The target is a bacterial DUF86 domain-containing protein, and its site is a mostly helical surface where nonpolar side chains lie among charged ones.

Target sequence: MTERKKLTLAQKIQQLQGFTKALLDLQKKVHQKQFLSDEILRRGIERYLQLSLEAVLDISNTIINEESLEKPNEYKDAILILGQAGILPKKFAEKFAPAAGFRNILVHDYVQLDVKKVFAHFKQDAKDIEIFLKHILKYLKQQ

The starting design is a 64-residue minibinder: MKKIYARILRRVAAGRSEAVQEALSGDGDDDDDVSHPDLVKAFGALTPEEQDEALARLLRELNQ

The two are predicted to dock like this:
């Protein structure tokens, strides 16, 4: 991996760390009743979830390209590919992979957006992204 | 929360949007007079870039 590519990846990781910290801190302050009733707060959380999941996919695809791994397609997403390559634990990758589908819902299908499902993603995905980052940083230390 | 939202929306718009200023105006121009539906309307009048800035500011305020 070239020094320019390492710098670009480090910038994406730093950005994701910032989004993740903000979401985890908000989990301590935002309860379900407030999330359901406050549209502005909910849109902010949804936007940060979207940006976080986009960064996850950007980082994953960068590593897939650098490792010359199988390219993602409709049957196998980037997170599952990292799991099969051993960069993420396989069981974690299987658990976390559905979050990529949720990112698509956040971007394209707000009319079908179930607010209670979004709240569940808010509570879980930030924790899973933190685990993702731990493994990515470990991978990068080995490079 | 209404005071935080009103302050952020006024700052992000910085007087550039009459729609935002009208939605945030109460009888006495007091932030306490702004309703939640008016805050939602004012937020919707922002550009996508302004909305992102407003949300980023909101999340920073809540995490302090």
């Amino acid at each position: 991996m070239t020094e320019r590519k390492k710098l670009t990846l480090a910038q994406k990781i730093q950005q994701l760390q910032g989004f993740t910290k903000a979401l985890l801190d908000l989990q301590k302050k935002v309860h379900q009743k407030q999330f359901l009733s406050d549209e502005i707060l909910r849109r902010g959380i949804e936007r940060y979830l979207q940006l976080s999941l986009e960064a996850v996919l950007d980082i994953s695809n960068t590593i897939i390209n650098e490792e010359s791994l199988e390219k993602p397609n409709e049957y196998k997403d980037a997170i599952l590919i990292l799991g099969q390559a051993g960069i993420l634990p396989k069981k974690f990758a299987e658990k976390f992979a559905p979050a990529a589908g949720f990112r698509n819902i956040l971007v394209h299908d707000y009319v079908q957006l179930d607010v209670k499902k979004v709240f569940a993603h808010f509570k879980q995905d930030a924790k899973d992204i933190e685990i993702f980052l731990k493994h990515i940083l470990k991978y990068l230390k080995q490079q | 929360m209404k005071k935080i939202y009103a302050r952020i929306l006024r700052r992000v718009a910085a007087g550039r949007s009459e729609a935002v200023q009208e939605a945030l105006s109460g009888d006495g121009d007091d932030d306490d007079d702004v309703s939640h539906p008016d805050l939602v309307k004012a937020f919707g009048a922002l550009t996508p870039e302004e909305q992102d800035e407003a949300l980023a500011r909101l999340l920073r305020e809540l995490n302090q």

The nonpolar part of the site includes target A22, L26, I40, L41, G44 and Y48. Its charged residues are D25, K29, E39, R43 and R47 in helices, and D38 in a loop. All structures here are computed, and each effect comes from comparing predictions rather than from measurement. Every substitution is made in the binder, on the best design so far, and is carried forward only where stated.

The first design combines L62W and N63W in helix 4. Binder L62 rests on target L26 and hydrogen-bonds through its backbone to K29, while binder N63 touches target D25 and L26 and bonds to the backbone of A22. The pair is expected to reduce affinity. The binder can no longer be placed reliably, perhaps because adjacent tryptophans are too bulky here.

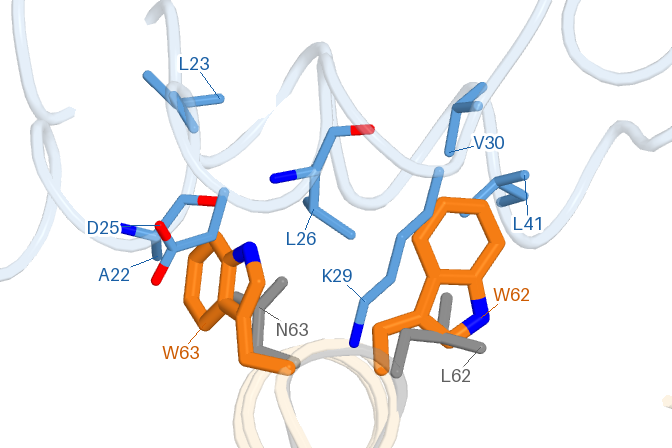
L62W and N63W are overlaid on the earlier pose near target A22, D25, L26 and K29, with old side chains gray, new ones orange and target residues blue. In every panel, a dashed line is a polar contact in that particular model; the discussion ignores those that don't recur across predictions.

Y5F, in helix 1, removes the hydroxyl from a tyrosine that hydrogen-bonds to target D38 and lies against D38 and I40. Affinity is expected to fall. The binding pose becomes uncertain, suggesting that the bond from hydroxyl to carboxylate helps to anchor the binder.

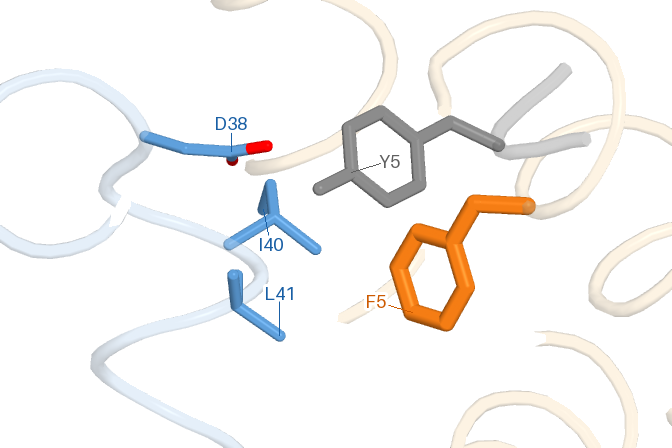
Y5F is shown beside target D38, I40 and L41.

Y5F is next paired with F43W, which enlarges a helix 3 ring lying against target R43. This design is expected to reduce affinity greatly. It has no dependable pose, but the larger loss than with Y5F alone suggests that tryptophan adds a penalty of its own.

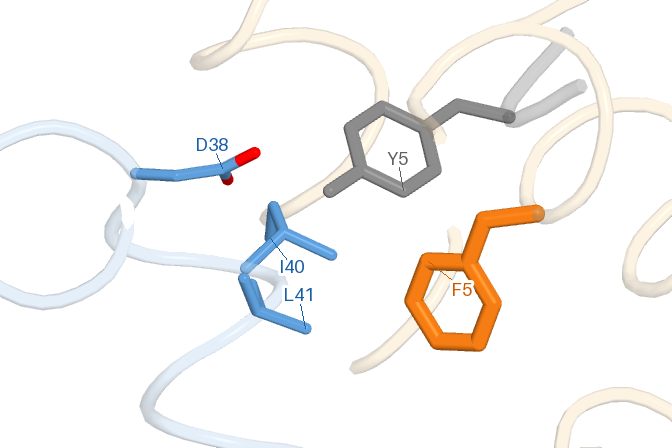
The Y5F substitution of this pair appears with target D38, I40 and L41.

L59I changes the branching of a helix 4 residue that contacts target L26 and Y48. It is expected to enhance affinity greatly, and it is carried forward. Isoleucine keeps those contacts and also reaches target G44. Because the two side chains are equal in size, the gain probably reflects a shape better matched to this nonpolar patch.

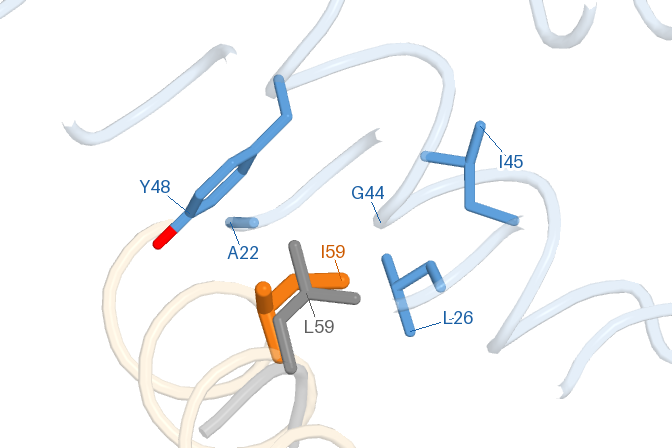
L59I is shown among target A22, L26, G44, I45 and Y48.

F43V shrinks the side chain against target R43, while D52L removes a helix 4 carboxylate that forms a salt bridge with target R47. A large reduction in affinity is expected. No reliable pose emerges, and either the lost charge pairing or the shorter reach of valine could be responsible.

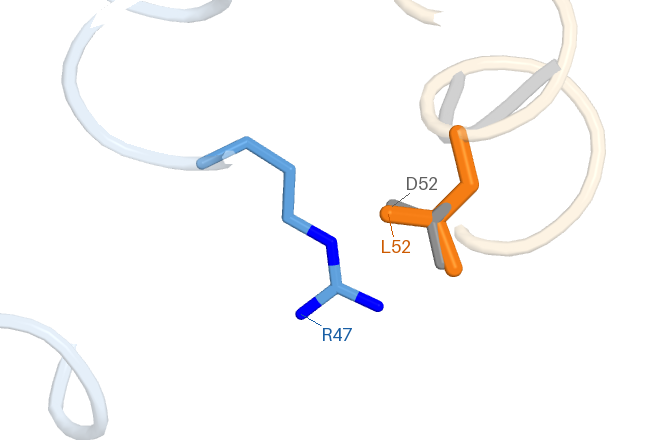
D52L is overlaid on the earlier pose beside target R47.

Another design joins F43A, again facing target R43, with L58S, which replaces a helix 4 leucine resting on target I40. Together they are expected to reduce affinity sharply. The binder's placement is again uncertain, plausibly because both substitutions strip nonpolar surface from the interface.

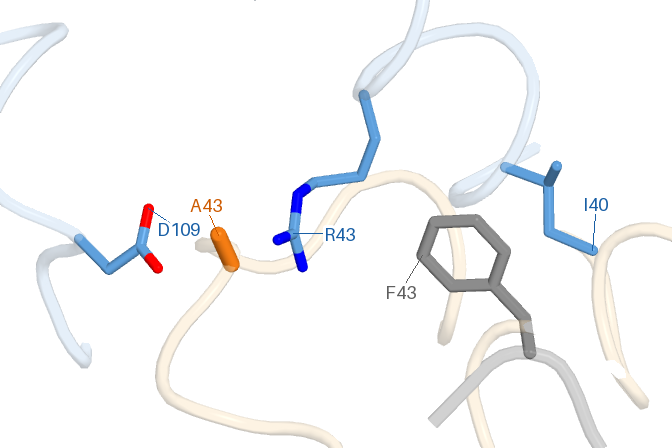
F43A is superimposed on the earlier pose near target I40, R43 and D109.

R11E reverses a helix 1 charge with no lasting target contact, and H36Y replaces a helix 3 histidine touching target D38. The combination is expected to enhance affinity, and both substitutions are kept. Binder Y36 packs against target D38 and I40 and hydrogen-bonds to D38 and the backbone of E39 and I40. Binder E11 finds no steady partner, so tyrosine is the likelier contributor, although it is not tested alone.

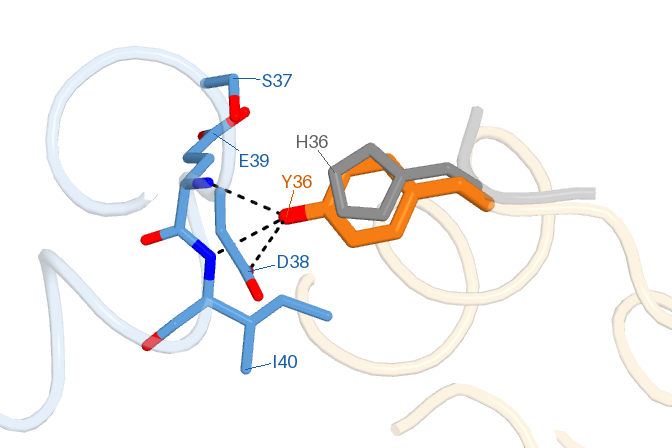
H36Y is shown with target S37, D38, E39 and I40.

Y36K exchanges that hydrogen-bonding tyrosine for lysine, alongside Q51R at a helix 4 position without a steady target partner. Expected affinity drops steeply. Binder K36 bonds only to the backbone of target S37, binder R51 gains no lasting contact, and binder V40 leaves target I40. A positive charge near this acidic stretch apparently cannot replace the ring and its hydroxyl.

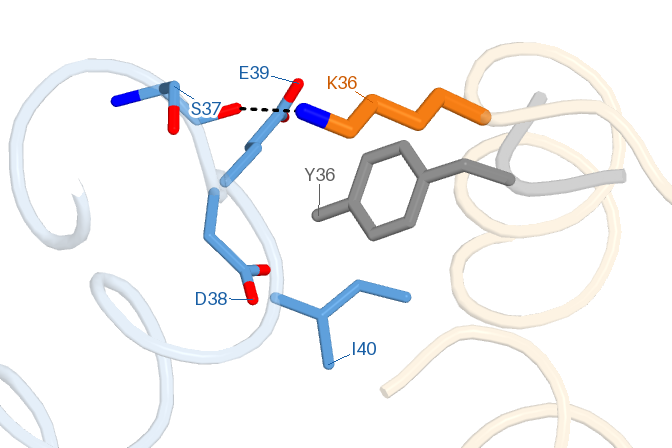
Y36K appears next to target S37, D38, E39 and I40.

G44N adds a side chain to a helix 3 glycine that makes no stable contact, and L55F enlarges a helix 4 leucine lying over target R43, G44 and R47. This pair is expected to enhance affinity and gives the best design so far. Binder N44 hydrogen-bonds to target R43, and F55 keeps the leucine's partners. Binder Y5 gains a bond to the backbone of target L41, binder L58 shifts from target I40 to L41, and binder I59 leaves target G44. The added bonds may help, as may a flat ring over the target's glycine.

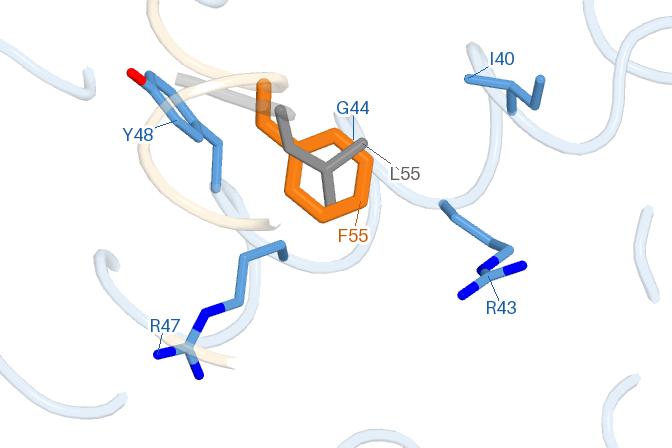
L55F is shown with target I40, R43, G44, R47 and Y48.

Y36F removes the hydroxyl facing target D38, E39 and I40, while L62A trims the leucine on target L26. The design is expected to reduce affinity substantially. Binder F36 still packs but makes no hydrogen bonds, A62 keeps only its backbone bond to target K29, and binder Y5 loses its bond to target L41. Both polar and nonpolar losses may contribute.

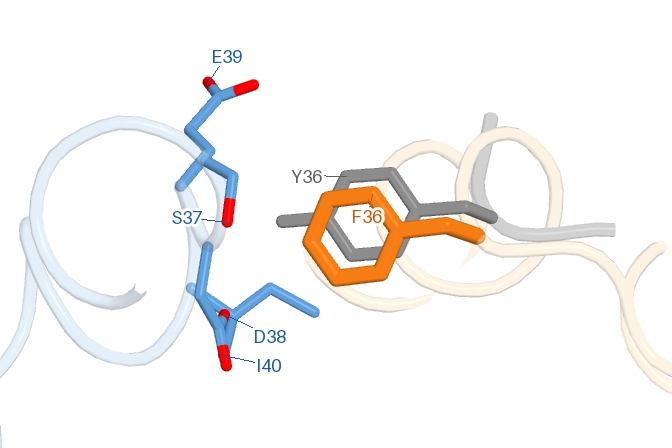
Y36F is drawn beside target S37, D38, E39 and I40.

In helix 4, Q51G removes a side chain that grazes target R43, and L62E replaces the leucine on target L26 with an acid. Lower affinity is expected. Binder E62 retains the contacts with target L26 and K29, binder L58 regains target I40, and the bond from Y5 to target L41 disappears. A charge beside nonpolar L26 may be costly, and glycine may weaken the helix.

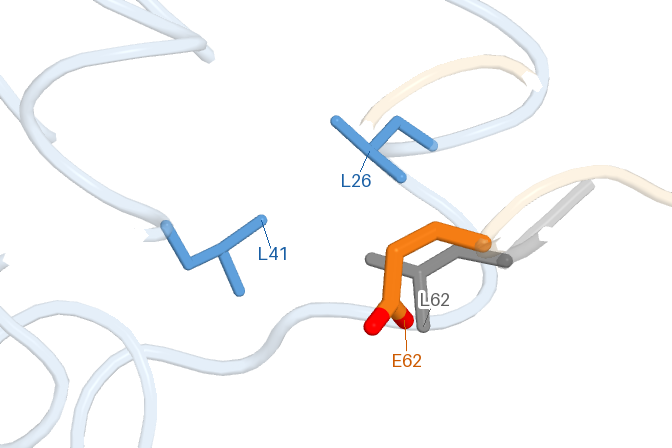
L62E is shown near target L26 and L41.

F43L alters the ring now contacting target I40 and R43, and L58I alters the leucine on target L41. These substitutions are expected to enhance affinity, and both are retained. Binder L43 keeps the ring's partners, whereas I58 only brushes target I40 and L41. Binder V40, D52 and L62 gain packing against target E39, R47 and L41, respectively, although Y5 loses its bond to target L41. The reshaped side chains may let neighboring residues settle closer.

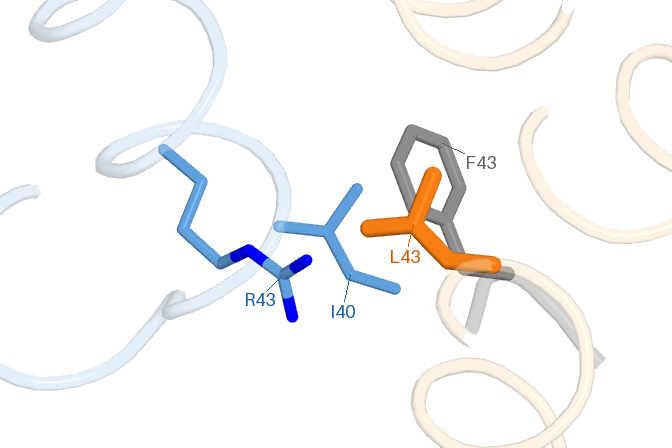
F43L appears with target I40 and R43.

Y5F, which removes the hydroxyl bonded to target D38, is now combined with I59A, which shortens the residue on target L26 and Y48. Affinity is expected to be much reduced. Binder F5 packs without the bond, A59 no longer reaches target Y48, and binder N63 loses its bonds to the backbone of target A22 and L26. The interface probably loosens at both sites.

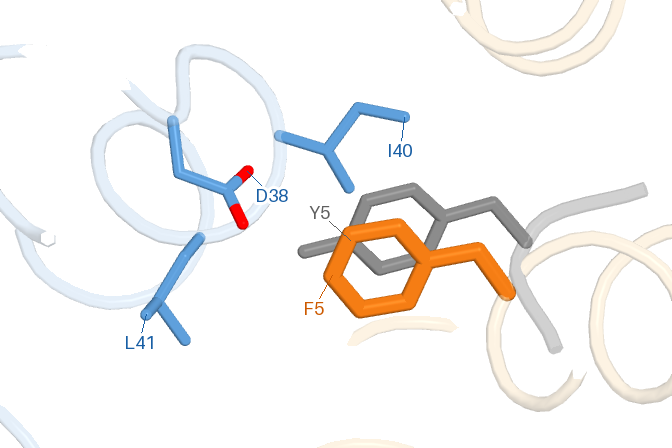
Y5F is drawn with target D38, I40 and L41.

Y5I replaces the tyrosine on target D38 and I40, and Q64R changes the terminal residue, whose backbone bonds to target K29. The pair is expected to reduce affinity. Binder R64 preserves that bond and I59 regains target G44, but binder I5 loses target D38 and only skims I40, making position 5 the likelier cause.

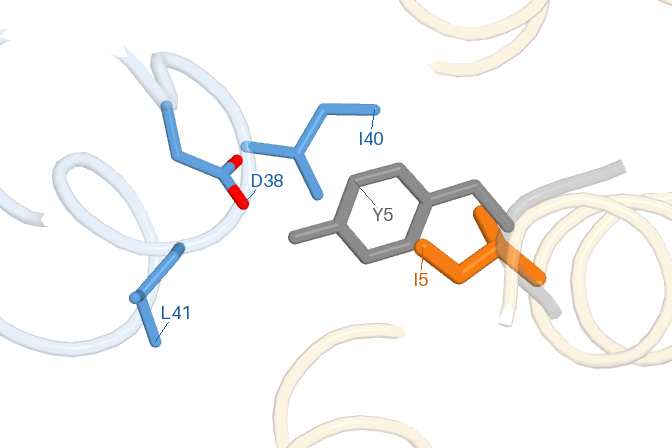
Y5I is shown beside target D38, I40 and L41.

A14E adds a charge at a loop position with no persistent target contact. Expected affinity is essentially unchanged, and the substitution is not kept. Glutamate also finds no partner, which probably explains the neutral result.

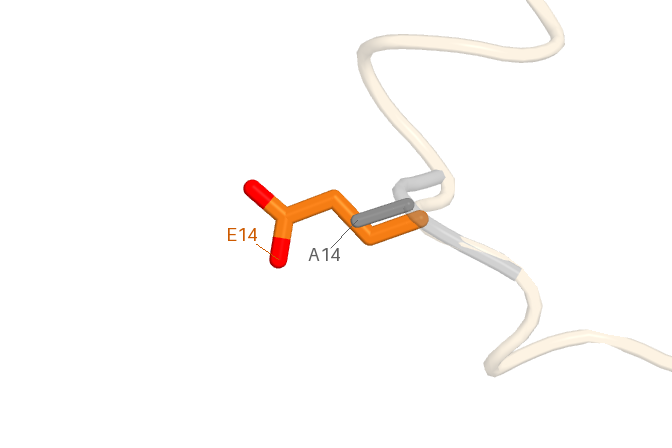
A14E is shown with no target residue near enough to draw.

L62D puts a short acid in place of the leucine that covers target L26 and L41 and bonds through its backbone to K29. A reduction in affinity is expected. Aspartate keeps target L26 and K29 but loses L41. Binder N63 trades target A22 and D25 for a backbone bond to K29, and binder I59 touches target G44. This single substitution suggests that the patch prefers a nonpolar side chain with leucine's reach.

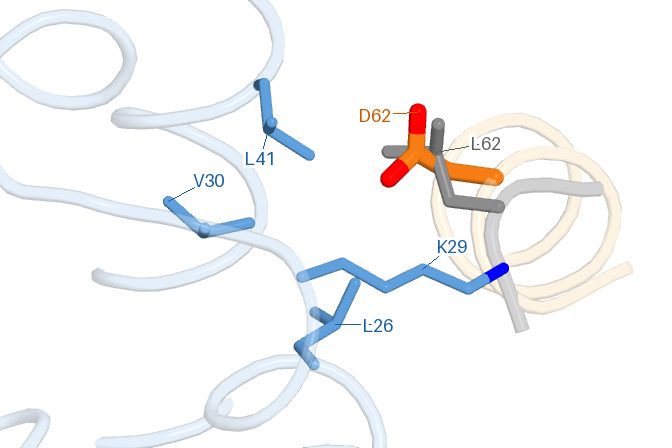
L62D appears among target L26, K29, V30 and L41.

M1L changes the first residue, which lightly touches target Q34 and D38, and Q21E changes a helix 2 residue without a stable target contact. The design is expected to leave affinity about the same and is set aside. Contacts at both positions are unchanged, consistent with peripheral roles.

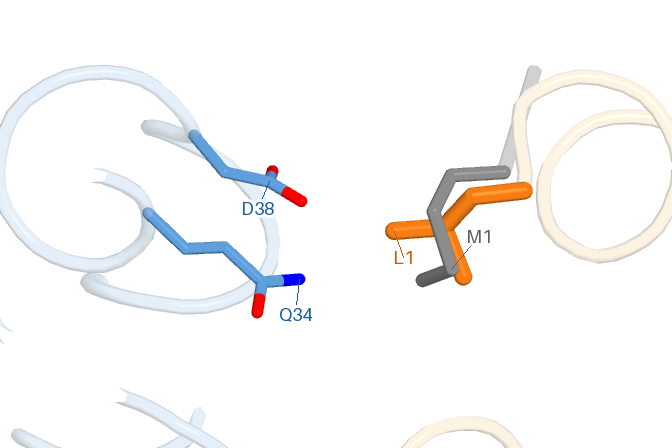
M1L is shown near target Q34 and D38.

V40Y enlarges a helix 3 valine on target E39 and I40, while L62E replaces the leucine on target L26 and L41. Together they are expected to reduce affinity. Binder Y40 additionally reaches target R43, and E62 adds target V30 and a hydrogen bond to Q34. Other packing also appears, but binder Y36 loses its bonds to the target backbone and L43 leaves target I40. The added contacts apparently do not offset these losses or the charge at position 62.

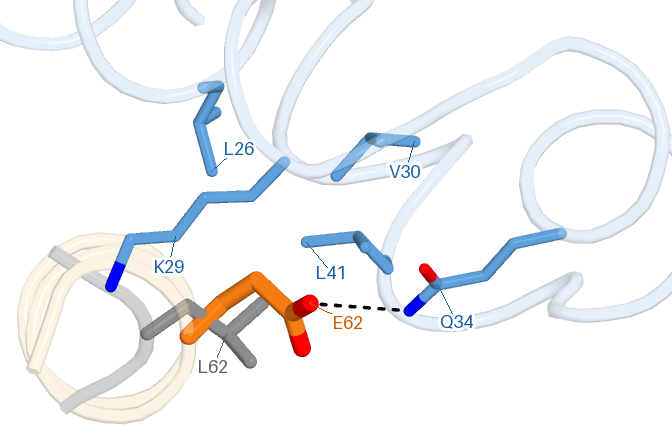
L62E is drawn with target L26, K29, V30, Q34 and L41.

V40T makes the valine on target E39 and I40 polar, and L43F restores a ring where leucine contacts target I40 and R43. This design is expected to reduce affinity greatly. Binder T40 hydrogen-bonds to target E39 and F43 keeps target R43, but neither these residues nor binder Y36 now packs against target I40. Y36 also loses its bonds to the target backbone, suggesting that helix 3 sits less snugly.

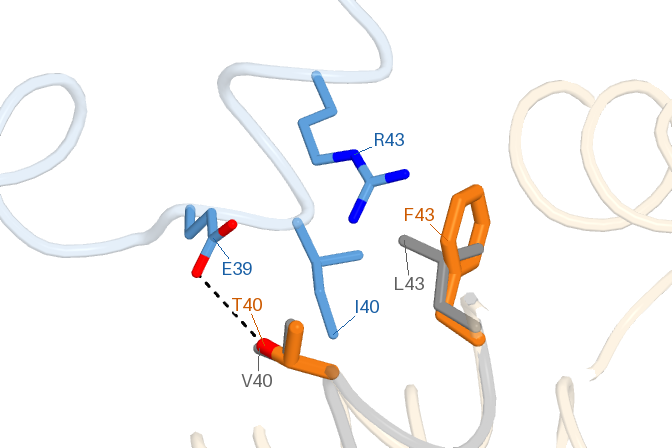
V40T and L43F are shown with target E39, I40 and R43.

The best design overall carries R11E, H36Y, F43L, G44N, L55F, L58I and L59I. Its interface is confidently predicted, and its expected affinity is far higher than that of the starting design.

Final sequence: MKKIYARILREVAAGRSEAVQEALSGDGDDDDDVSYPDLVKALNALTPEEQDEAFARIIRELNQ

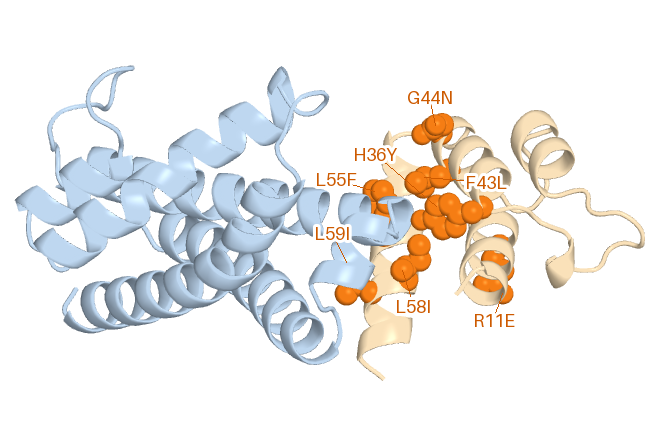
The final complex is shown with the target pale blue, the binder pale orange and side chains that differ from the start as orange spheres.

Against this target, the predictions favor closely fitted nonpolar side chains supported by specific polar contacts. Tyrosines at binder positions 5 and 36 pack against target I40 and hydrogen-bond to D38, with Y36 also engaging the target backbone. Binder V40 and L43 complete the packing around target I40. In helix 4, the favored residues are isoleucine at 59 against target L26 and Y48, the clearest single gain, and leucine at 62 against target L26 and L41. Binder F55 lies over target R43, G44 and R47, and binder N44 bonds to target R43, although their benefit is seen only jointly. The best design also retains the salt bridge from binder D52 to target R47 and the bonds from binder N63 to the backbone of target A22 and L26.

The predictions disfavor designs that remove either tyrosine hydroxyl or place an acid at position 62. On the evidence of paired substitutions, they also disfavor small residues at 43, 58 or 59, tryptophan at 43, 62 or 63, leucine at 52, and tyrosine or threonine at 40. Substitutions at peripheral positions 1, 14 and 21 are expected to make little difference.